# Reading a nanobody interface on a tetratricopeptide repeat protein, one swap at a time

The target is a tetratricopeptide repeat protein from an unclassified Myxococcus, and the sequence here may be only one domain of it. Repeats of this family stack pairs of helices and commonly serve as docking surfaces for other proteins.

Target sequence: MRLEREGQVDRAIDVLTRAIAQAPEAAVLYSKLALILVHQRKDYRRAVELLERAVALEPNHPVFQQNLLKVTGLAAASPGPRKEEKRGLFARLTGRRS

The binder is a nanobody, a single antibody domain that reaches its target mainly through three loops, CDR1 to CDR3.

Starting nanobody: QVQLVESGGALVQPGGSLRLSCAASGFTSSPTYVRWYRQAPGKEREWVAGMFAFSGSTSYEDSVKGRFTISRDDARNTVYLQMNSLKPEDTAVYYCNVASVDQYWGQGTQVTVSS

Residues are counted straight along each chain, not by an antibody numbering scheme. All structures and binding outcomes below are computed; nothing has been measured.

The starting nanobody is modelled across a mixed site. Leu68, Leu69 and Thr72 offer a mostly greasy helical patch to CDR1. Val48, Glu49, Glu52, Val55 and Ala56 face CDR2, mixing nonpolar surface with negative charge. Pro59 and the loop around Leu89 and Phe90 complete the site. Each variant is compared with the baseline, the best design so far.

## 1. Ala99→Gly

Note on Ala99→Gly: predicted binding goes up, and the swap joins the baseline. Ala99, in the binder's CDR3, rests its small side chain on target Leu69; Gly99 has almost no contact there. Elsewhere, binder Tyr33 gains packing on Leu69 and the Arg35 side chain gains a hydrogen bond to Gln65, while Phe27 and Asn77 lose packing on Leu89 and Arg35 loses packing on Pro59. Perhaps the smaller residue leaves more room for Tyr33.

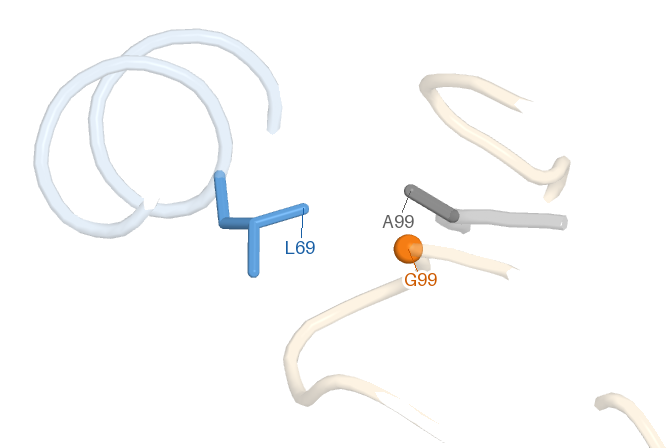
Ala99→Gly beside target Leu69, with the old side chain in gray, the new one in orange and the target in blue. These views use one predicted model apiece and draw its polar contacts as dashes; the text follows the consensus of the predictions, so the two can differ.

## 2. Tyr33→Phe

Per the model, Tyr33→Phe probably impairs recognition of the target, by a large margin, so the baseline stays put. Tyr33 sits in CDR1 and packs on Leu68 and Leu69. Phe keeps the aromatic ring and drops only the hydroxyl, yet the model finds no pose it trusts. Without one, the contacts can't explain the drop.

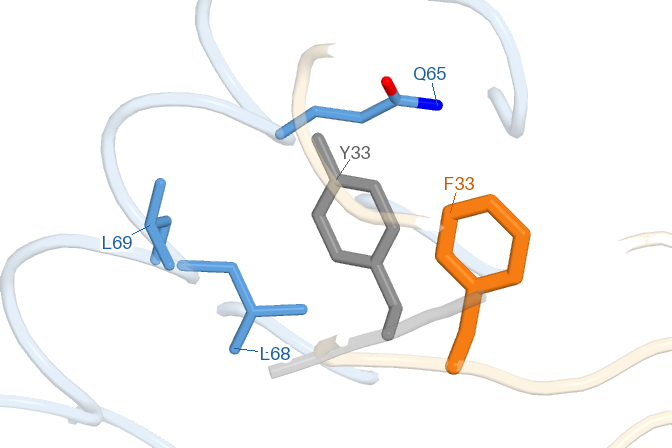
Tyr33→Phe near target residues Gln65, Leu68 and Leu69.

## 3. Thr32→Val

Binding after Thr32→Val is predicted to be stronger, and Val32 is carried forward. This CDR1 residue packs on Leu68, Leu69 and Thr72 both before and after. What changes is polarity: a methyl group replaces the hydroxyl at much the same size. A likely reason for the gain is that a fully nonpolar side chain suits the two leucines better.

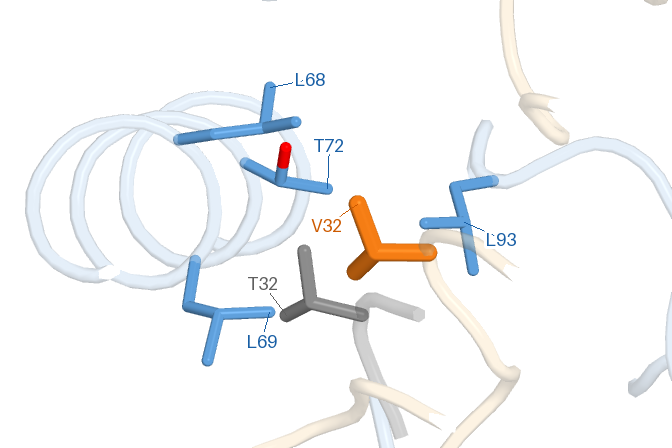
Thr32→Val with target residues Leu68, Leu69, Thr72 and Leu93.

## 4. Arg35→Leu

Grafting Arg35→Leu onto the baseline is predicted to loosen its grip on the target severely, and the swap is dropped. The Arg35 side chain, in CDR1, hydrogen-bonds to the backbone of Pro59 and to Gln65. Leu35 can form neither bond and packs on Thr72 instead. The whole pose shifts, and Tyr33 and Tyr37 lose hydrogen bonds to Gln65 and Asn60. Losing the polar side chain probably costs more than the new greasy contact returns.

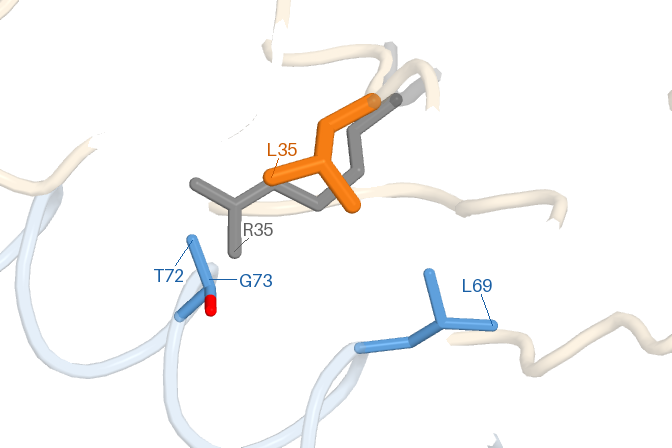
Arg35→Leu near target residues Leu69, Thr72 and Gly73, with the old binder laid onto the new pose.

## 5. Asp102→Glu

Note on Asp102→Glu: predicted binding goes down, and far down, leaving the baseline as it was. Asp102, in CDR3, only grazes Leu69. Glu102 carries the same negative charge on a slightly longer side chain, but holds no lasting contact with the target, and the pose moves. So slight a contact doesn't explain so large a loss.

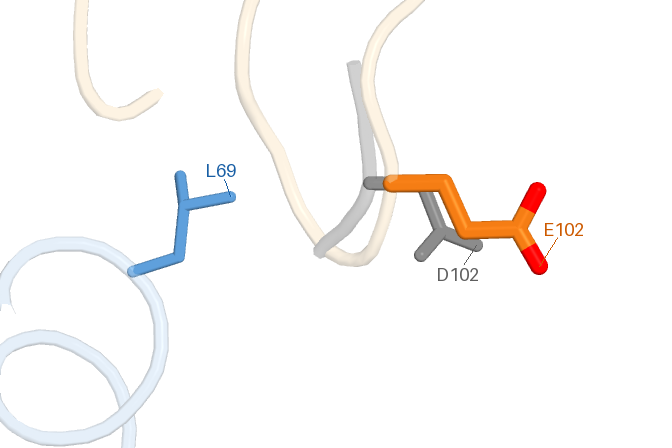
Asp102→Glu near target Leu69.

## 6. Phe54→Val

Per the model, Phe54→Val probably impairs recognition of the target, again by a wide margin, and the baseline is kept. Phe54, in CDR2, packs across Arg45, Val48 and Glu49, while its backbone hydrogen-bonds to Glu52. Val54 loses all of that and just grazes Lys86. Ser55 also loses its backbone hydrogen bond to Glu52, and Tyr37 its bond to the backbone of Pro59. Val is nonpolar too, but probably too small to cover the same surface.

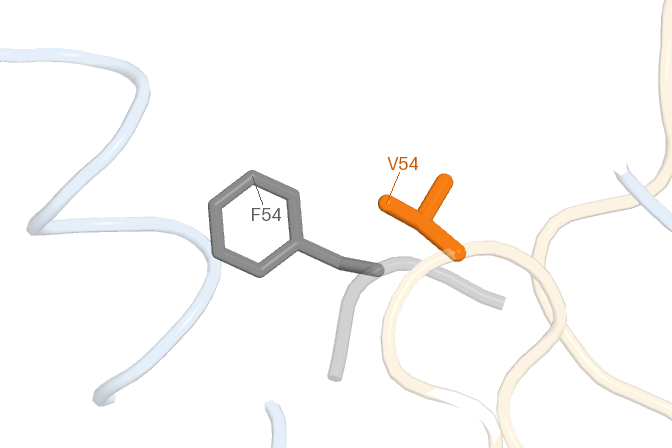
Phe54→Val with the old binder laid onto the new pose; no target residue lies close enough to be drawn.

## 7. Tyr33→Phe, now beside Val32

The swap from the second trial returns, this time on a baseline that contains Val32. Binding after Tyr33→Phe is now predicted to be stronger, and Phe33 is carried forward. Tyr33 hydrogen-bonds to Gln65 and packs on Leu68 and Leu69; Phe33 gives up the bond and keeps the packing.

The only difference between the two baselines is residue 32. A nonpolar neighbour may help Phe33 settle on the leucines, but opposite results for one swap also call for caution about the prediction itself.

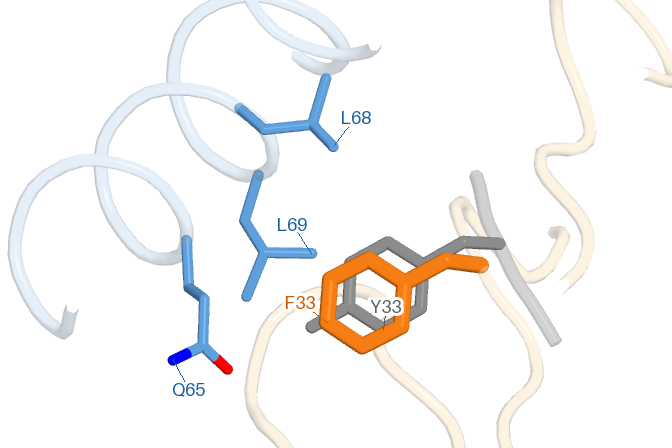
Tyr33→Phe on the Val32 baseline, with target residues Gln65, Leu68 and Leu69.

## 8. Gly56→Asp

Grafting Gly56→Asp onto the baseline is predicted to loosen its grip on the target drastically, so Gly56 remains. This CDR2 glycine has no lasting contact with the target. Asp adds both bulk and negative charge, and the model no longer commits to a binding pose. The contacts offer no explanation.

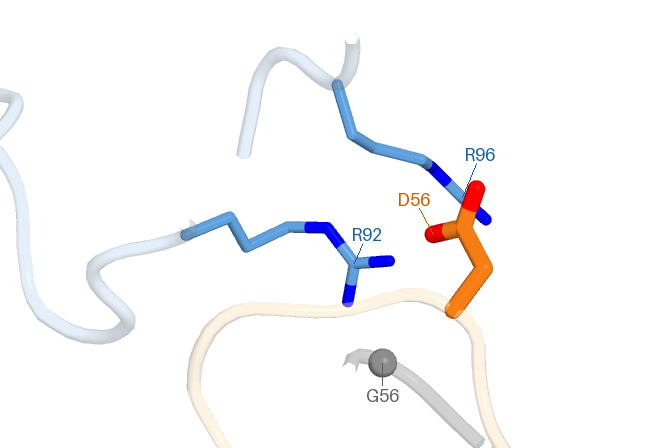
Gly56→Asp near target residues Arg92 and Arg96, with the variant laid onto the earlier design's pose.

## 9. Phe52→Asn

Note on Phe52→Asn: predicted binding goes down sharply, and the baseline is unchanged. Phe52, in CDR2, packs on Glu52, Val55, Ala56 and Leu68 of the target. Asn is smaller and polar, and its placement can't be predicted with confidence. It probably makes a poor substitute for an aromatic ring against Val55, Ala56 and Leu68.

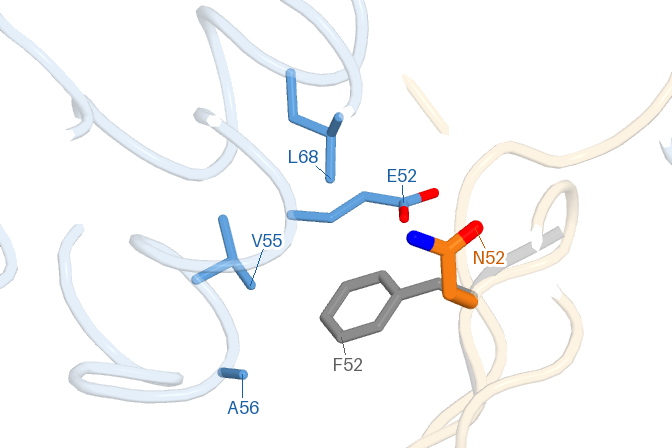
Phe52→Asn near target residues Glu52, Val55, Ala56 and Leu68, with the variant laid onto the earlier design's pose.

## 10. Gly99→Asn

Per the model, Gly99→Asn probably impairs recognition of the target, and badly; Gly99 stays. Either residue makes only fleeting contact with Leu69, but the pose shifts around the larger Asn. Phe33 gains packing on Gln65 and Arg35 on Pro59, while Pro31 loses Leu89 and Tyr37 loses hydrogen bonds to Asn60 and the backbone of Pro59. The added polar bulk may be what disturbs the fit.

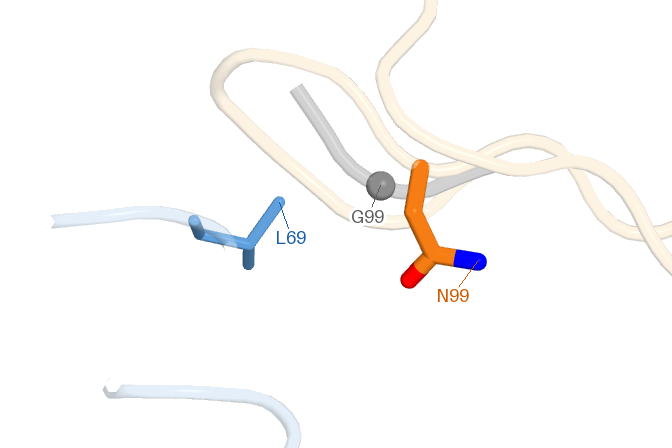
Gly99→Asn beside target Leu69.

## 11. Gly99→Pro

Binding after Gly99→Pro is predicted to be much weaker, and the baseline holds. The starting point is the same slight touch on Leu69. Pro is nonpolar but bulkier than Gly, and the model gives no dependable pose for it, so its contacts can't account for the loss.

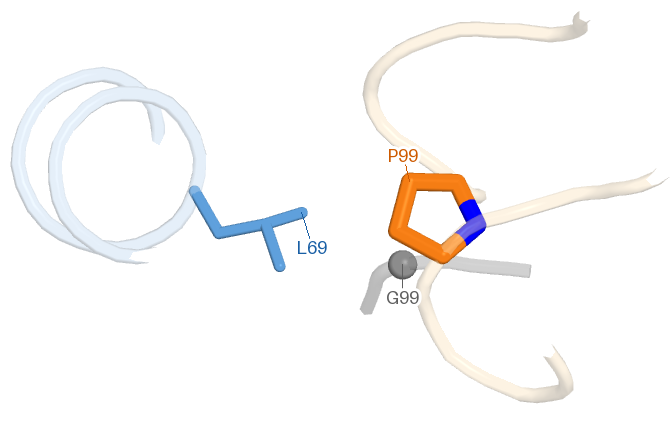
Gly99→Pro beside target Leu69.

## 12. Phe54→Lys

Grafting Phe54→Lys onto the baseline is predicted to loosen its grip on the target by a large amount, and Phe54 is kept. In this baseline Phe54 packs on Arg45, Val48, Glu49 and Leu93, with its backbone bonded to Glu52. Lys54 merely brushes Arg45, and the backbone hydrogen bonds from residues 54 and 55 to Glu52 both disappear. A charged, flexible chain probably can't replace the ring's broad nonpolar contact.

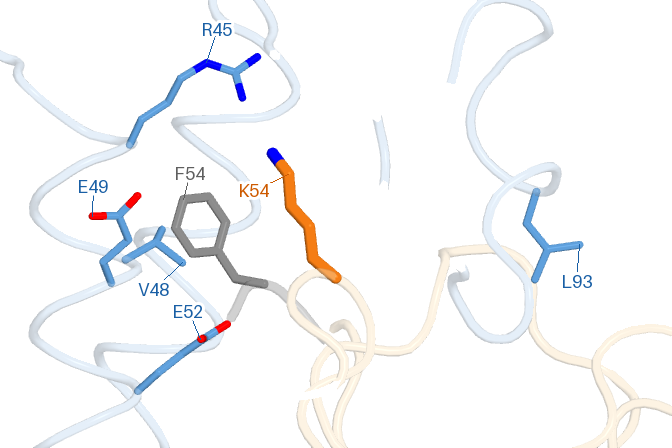
Phe54→Lys near target residues Arg45, Val48, Glu49, Glu52 and Leu93.

## 13. Phe33→Asn

Note on Phe33→Asn: predicted binding goes down steeply, and the swap is not kept. Phe33 packs on Leu68 and Leu69. Asn33 has neither the ring nor the nonpolar character, and the model can't place the variant reliably. A polar side chain is probably a poor match for two leucines.

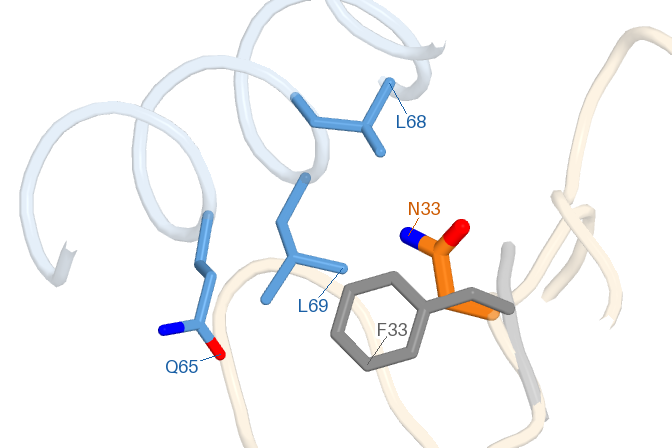
Phe33→Asn near target residues Gln65, Leu68 and Leu69, with the variant laid onto the earlier design's pose.

## 14. Phe52→Thr

Per the model, Phe52→Thr probably impairs recognition of the target, once more by a large margin, and Phe52 stays. Thr52 packs on Glu52 and its side chain hydrogen-bonds there, but contact with Val55, Ala56 and Leu68 is gone.

The pose shifts as well. Ser30 gains side-chain hydrogen bonds to the backbones of Phe90 and Leu93, and Asp74 packs on Gly88. Phe33 loses Leu68, while Arg35 and Tyr37 lose hydrogen bonds to Gln65 and the Pro59 backbone. The new polar contacts probably don't repay the lost nonpolar ones.

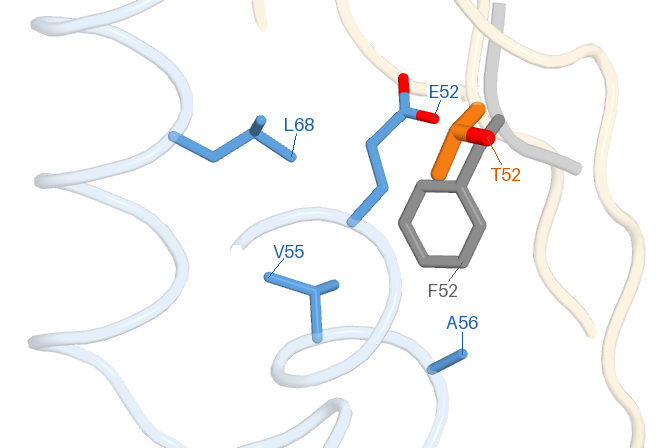
Phe52→Thr near target residues Glu52, Val55, Ala56 and Leu68.

## 15. Val32→Tyr

Binding after Val32→Tyr is predicted to be far weaker, so Val32 remains. Val32 packs on Leu68, Leu69 and Thr72. Tyr is much larger and brings back a hydroxyl, and no trustworthy pose emerges. Its size is the likelier problem, since the smaller, also hydroxylated Thr was modelled in place here.

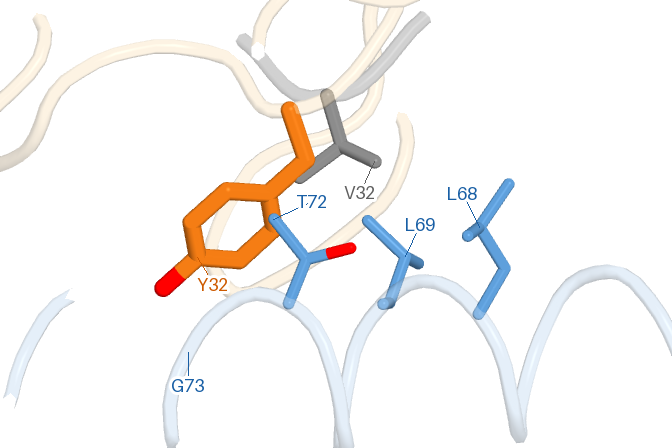
Val32→Tyr near target residues Leu68, Leu69, Thr72 and Gly73.

## 16. Gly99→Trp

Grafting Gly99→Trp onto the baseline is predicted to loosen its grip on the target heavily, and the baseline stands. Trp99 gains real packing on Gln65 and Leu69, and Asn77 gains a side-chain hydrogen bond to the backbone of Leu89. In exchange, Phe33 loses Leu69, Tyr37 loses its bond to the Pro59 backbone, and Ser55 loses its backbone bond to Glu52. The bulky ring may be displacing Phe33 from Leu69.

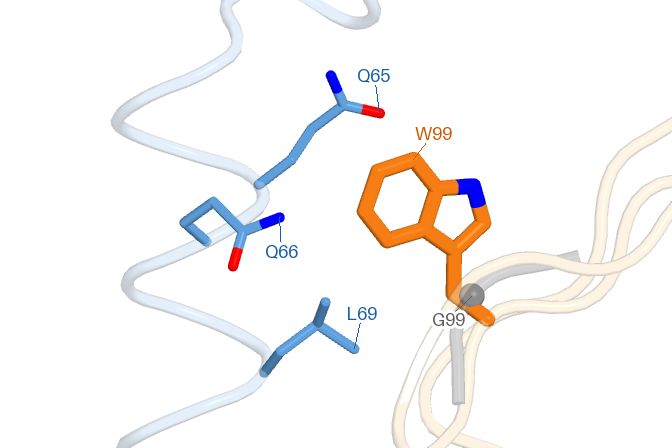
Gly99→Trp near target residues Gln65, Gln66 and Leu69.

## 17. Ser57→Glu

Note on Ser57→Glu: predicted binding goes down by a large amount, and Ser57 is retained. Neither residue at this CDR2 position has a lasting contact with the target. Glu is larger and negatively charged, but nothing in the contacts accounts for the result.

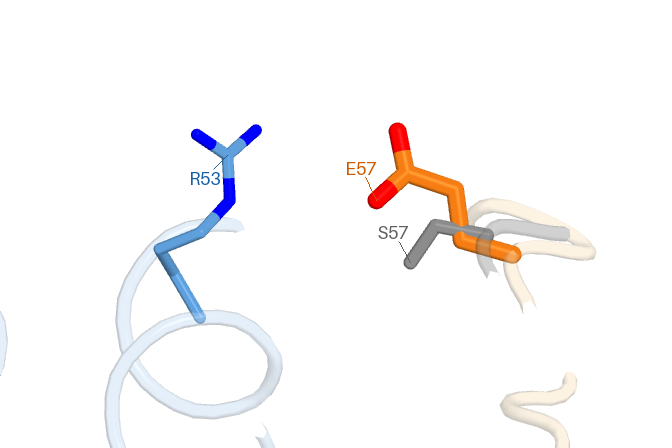
Ser57→Glu near target Arg53.

## 18. Phe52→Lys

Per the model, Phe52→Lys probably impairs recognition of the target, and severely; the baseline is untouched. Phe52's packing on Glu52, Val55, Ala56 and Leu68 gives way to a variant with no reliable pose. Lys could in principle attract Glu52, but its charge is probably a poor fit for the nonpolar residues alongside.

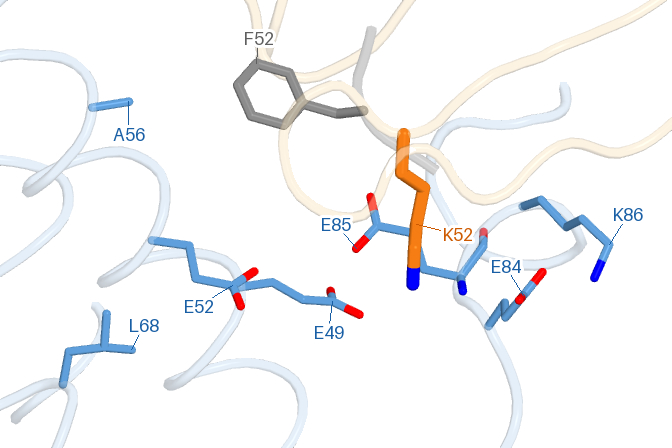
Phe52→Lys near target residues Glu49, Glu52, Ala56, Leu68, Glu84, Glu85 and Lys86.

## 19. Gln103→Tyr

Binding after Gln103→Tyr is predicted to be weaker, plainly though not drastically, and Gln103 is kept. The Gln103 side chain, in CDR3, hydrogen-bonds to target Gln65. Tyr103 packs on Gln65 and Leu69 and hydrogen-bonds to the backbone of Gln66. Meanwhile Phe33 loses Leu68 and Tyr37 loses its bond to the Pro59 backbone. The larger side chain may gain its own contacts at its neighbours' expense.

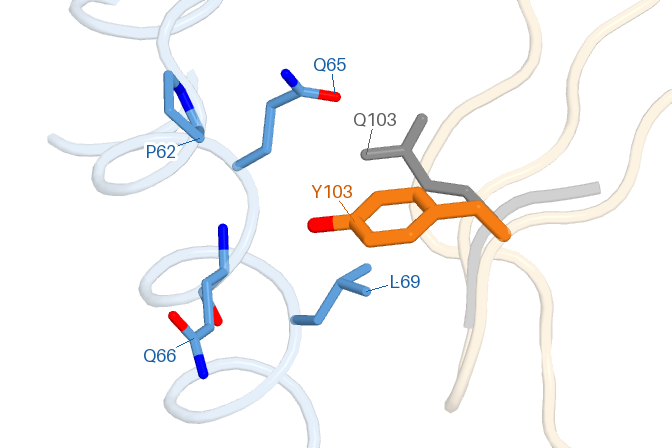
Gln103→Tyr near target residues Pro62, Gln65, Gln66 and Leu69.

## The final design

The best design carries Ala99→Gly, Thr32→Val and Tyr33→Phe. It is predicted to bind far better than the starting nanobody, with a confidently modelled interface.

Final nanobody: QVQLVESGGALVQPGGSLRLSCAASGFTSSPVFVRWYRQAPGKEREWVAGMFAFSGSTSYEDSVKGRFTISRDDARNTVYLQMNSLKPEDTAVYYCNVGSVDQYWGQGTQVTVSS

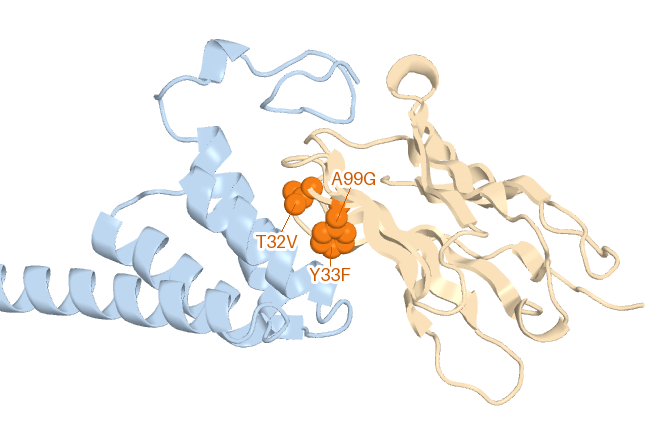
The whole final complex, target in pale blue and binder in pale orange, with the side chains that differ from the start as orange spheres.

## What this target wants from a binder

The predictions favor a nonpolar CDR1 surface against Leu68 and Leu69. Position 32 favors a compact nonpolar side chain: Val over Thr, and not Tyr. Position 33 needs an aromatic ring, with Asn a poor choice. Phe is preferred over Tyr only once Val32 is present, so those two are best treated as a pair.

CDR2 supplies two aromatic anchors. Phe52 covers Val55, Ala56 and Leu68, and Asn, Thr and Lys all fare far worse there. Phe54 covers Arg45, Val48, Glu49 and Leu93, where neither the smaller Val nor the charged Lys stands in for it.

Polar contacts matter at the edges. Arg35 is worth keeping for its hydrogen bonds to Gln65 and the Pro59 backbone, and Gln103 is favored over Tyr. Tyr37's bonds near Pro59 vanish in several weaker variants, though Tyr37 itself was never swapped.

At position 99, less is more: Gly is favored over Ala, Asn, Pro and Trp, even though Trp touches more of the target. Gly56, Ser57 and Asp102 are also best left alone, for reasons the contacts don't reveal. The broader caution is to avoid polar or charged replacements for the aromatic anchors, and to avoid bulk at positions 32 and 99.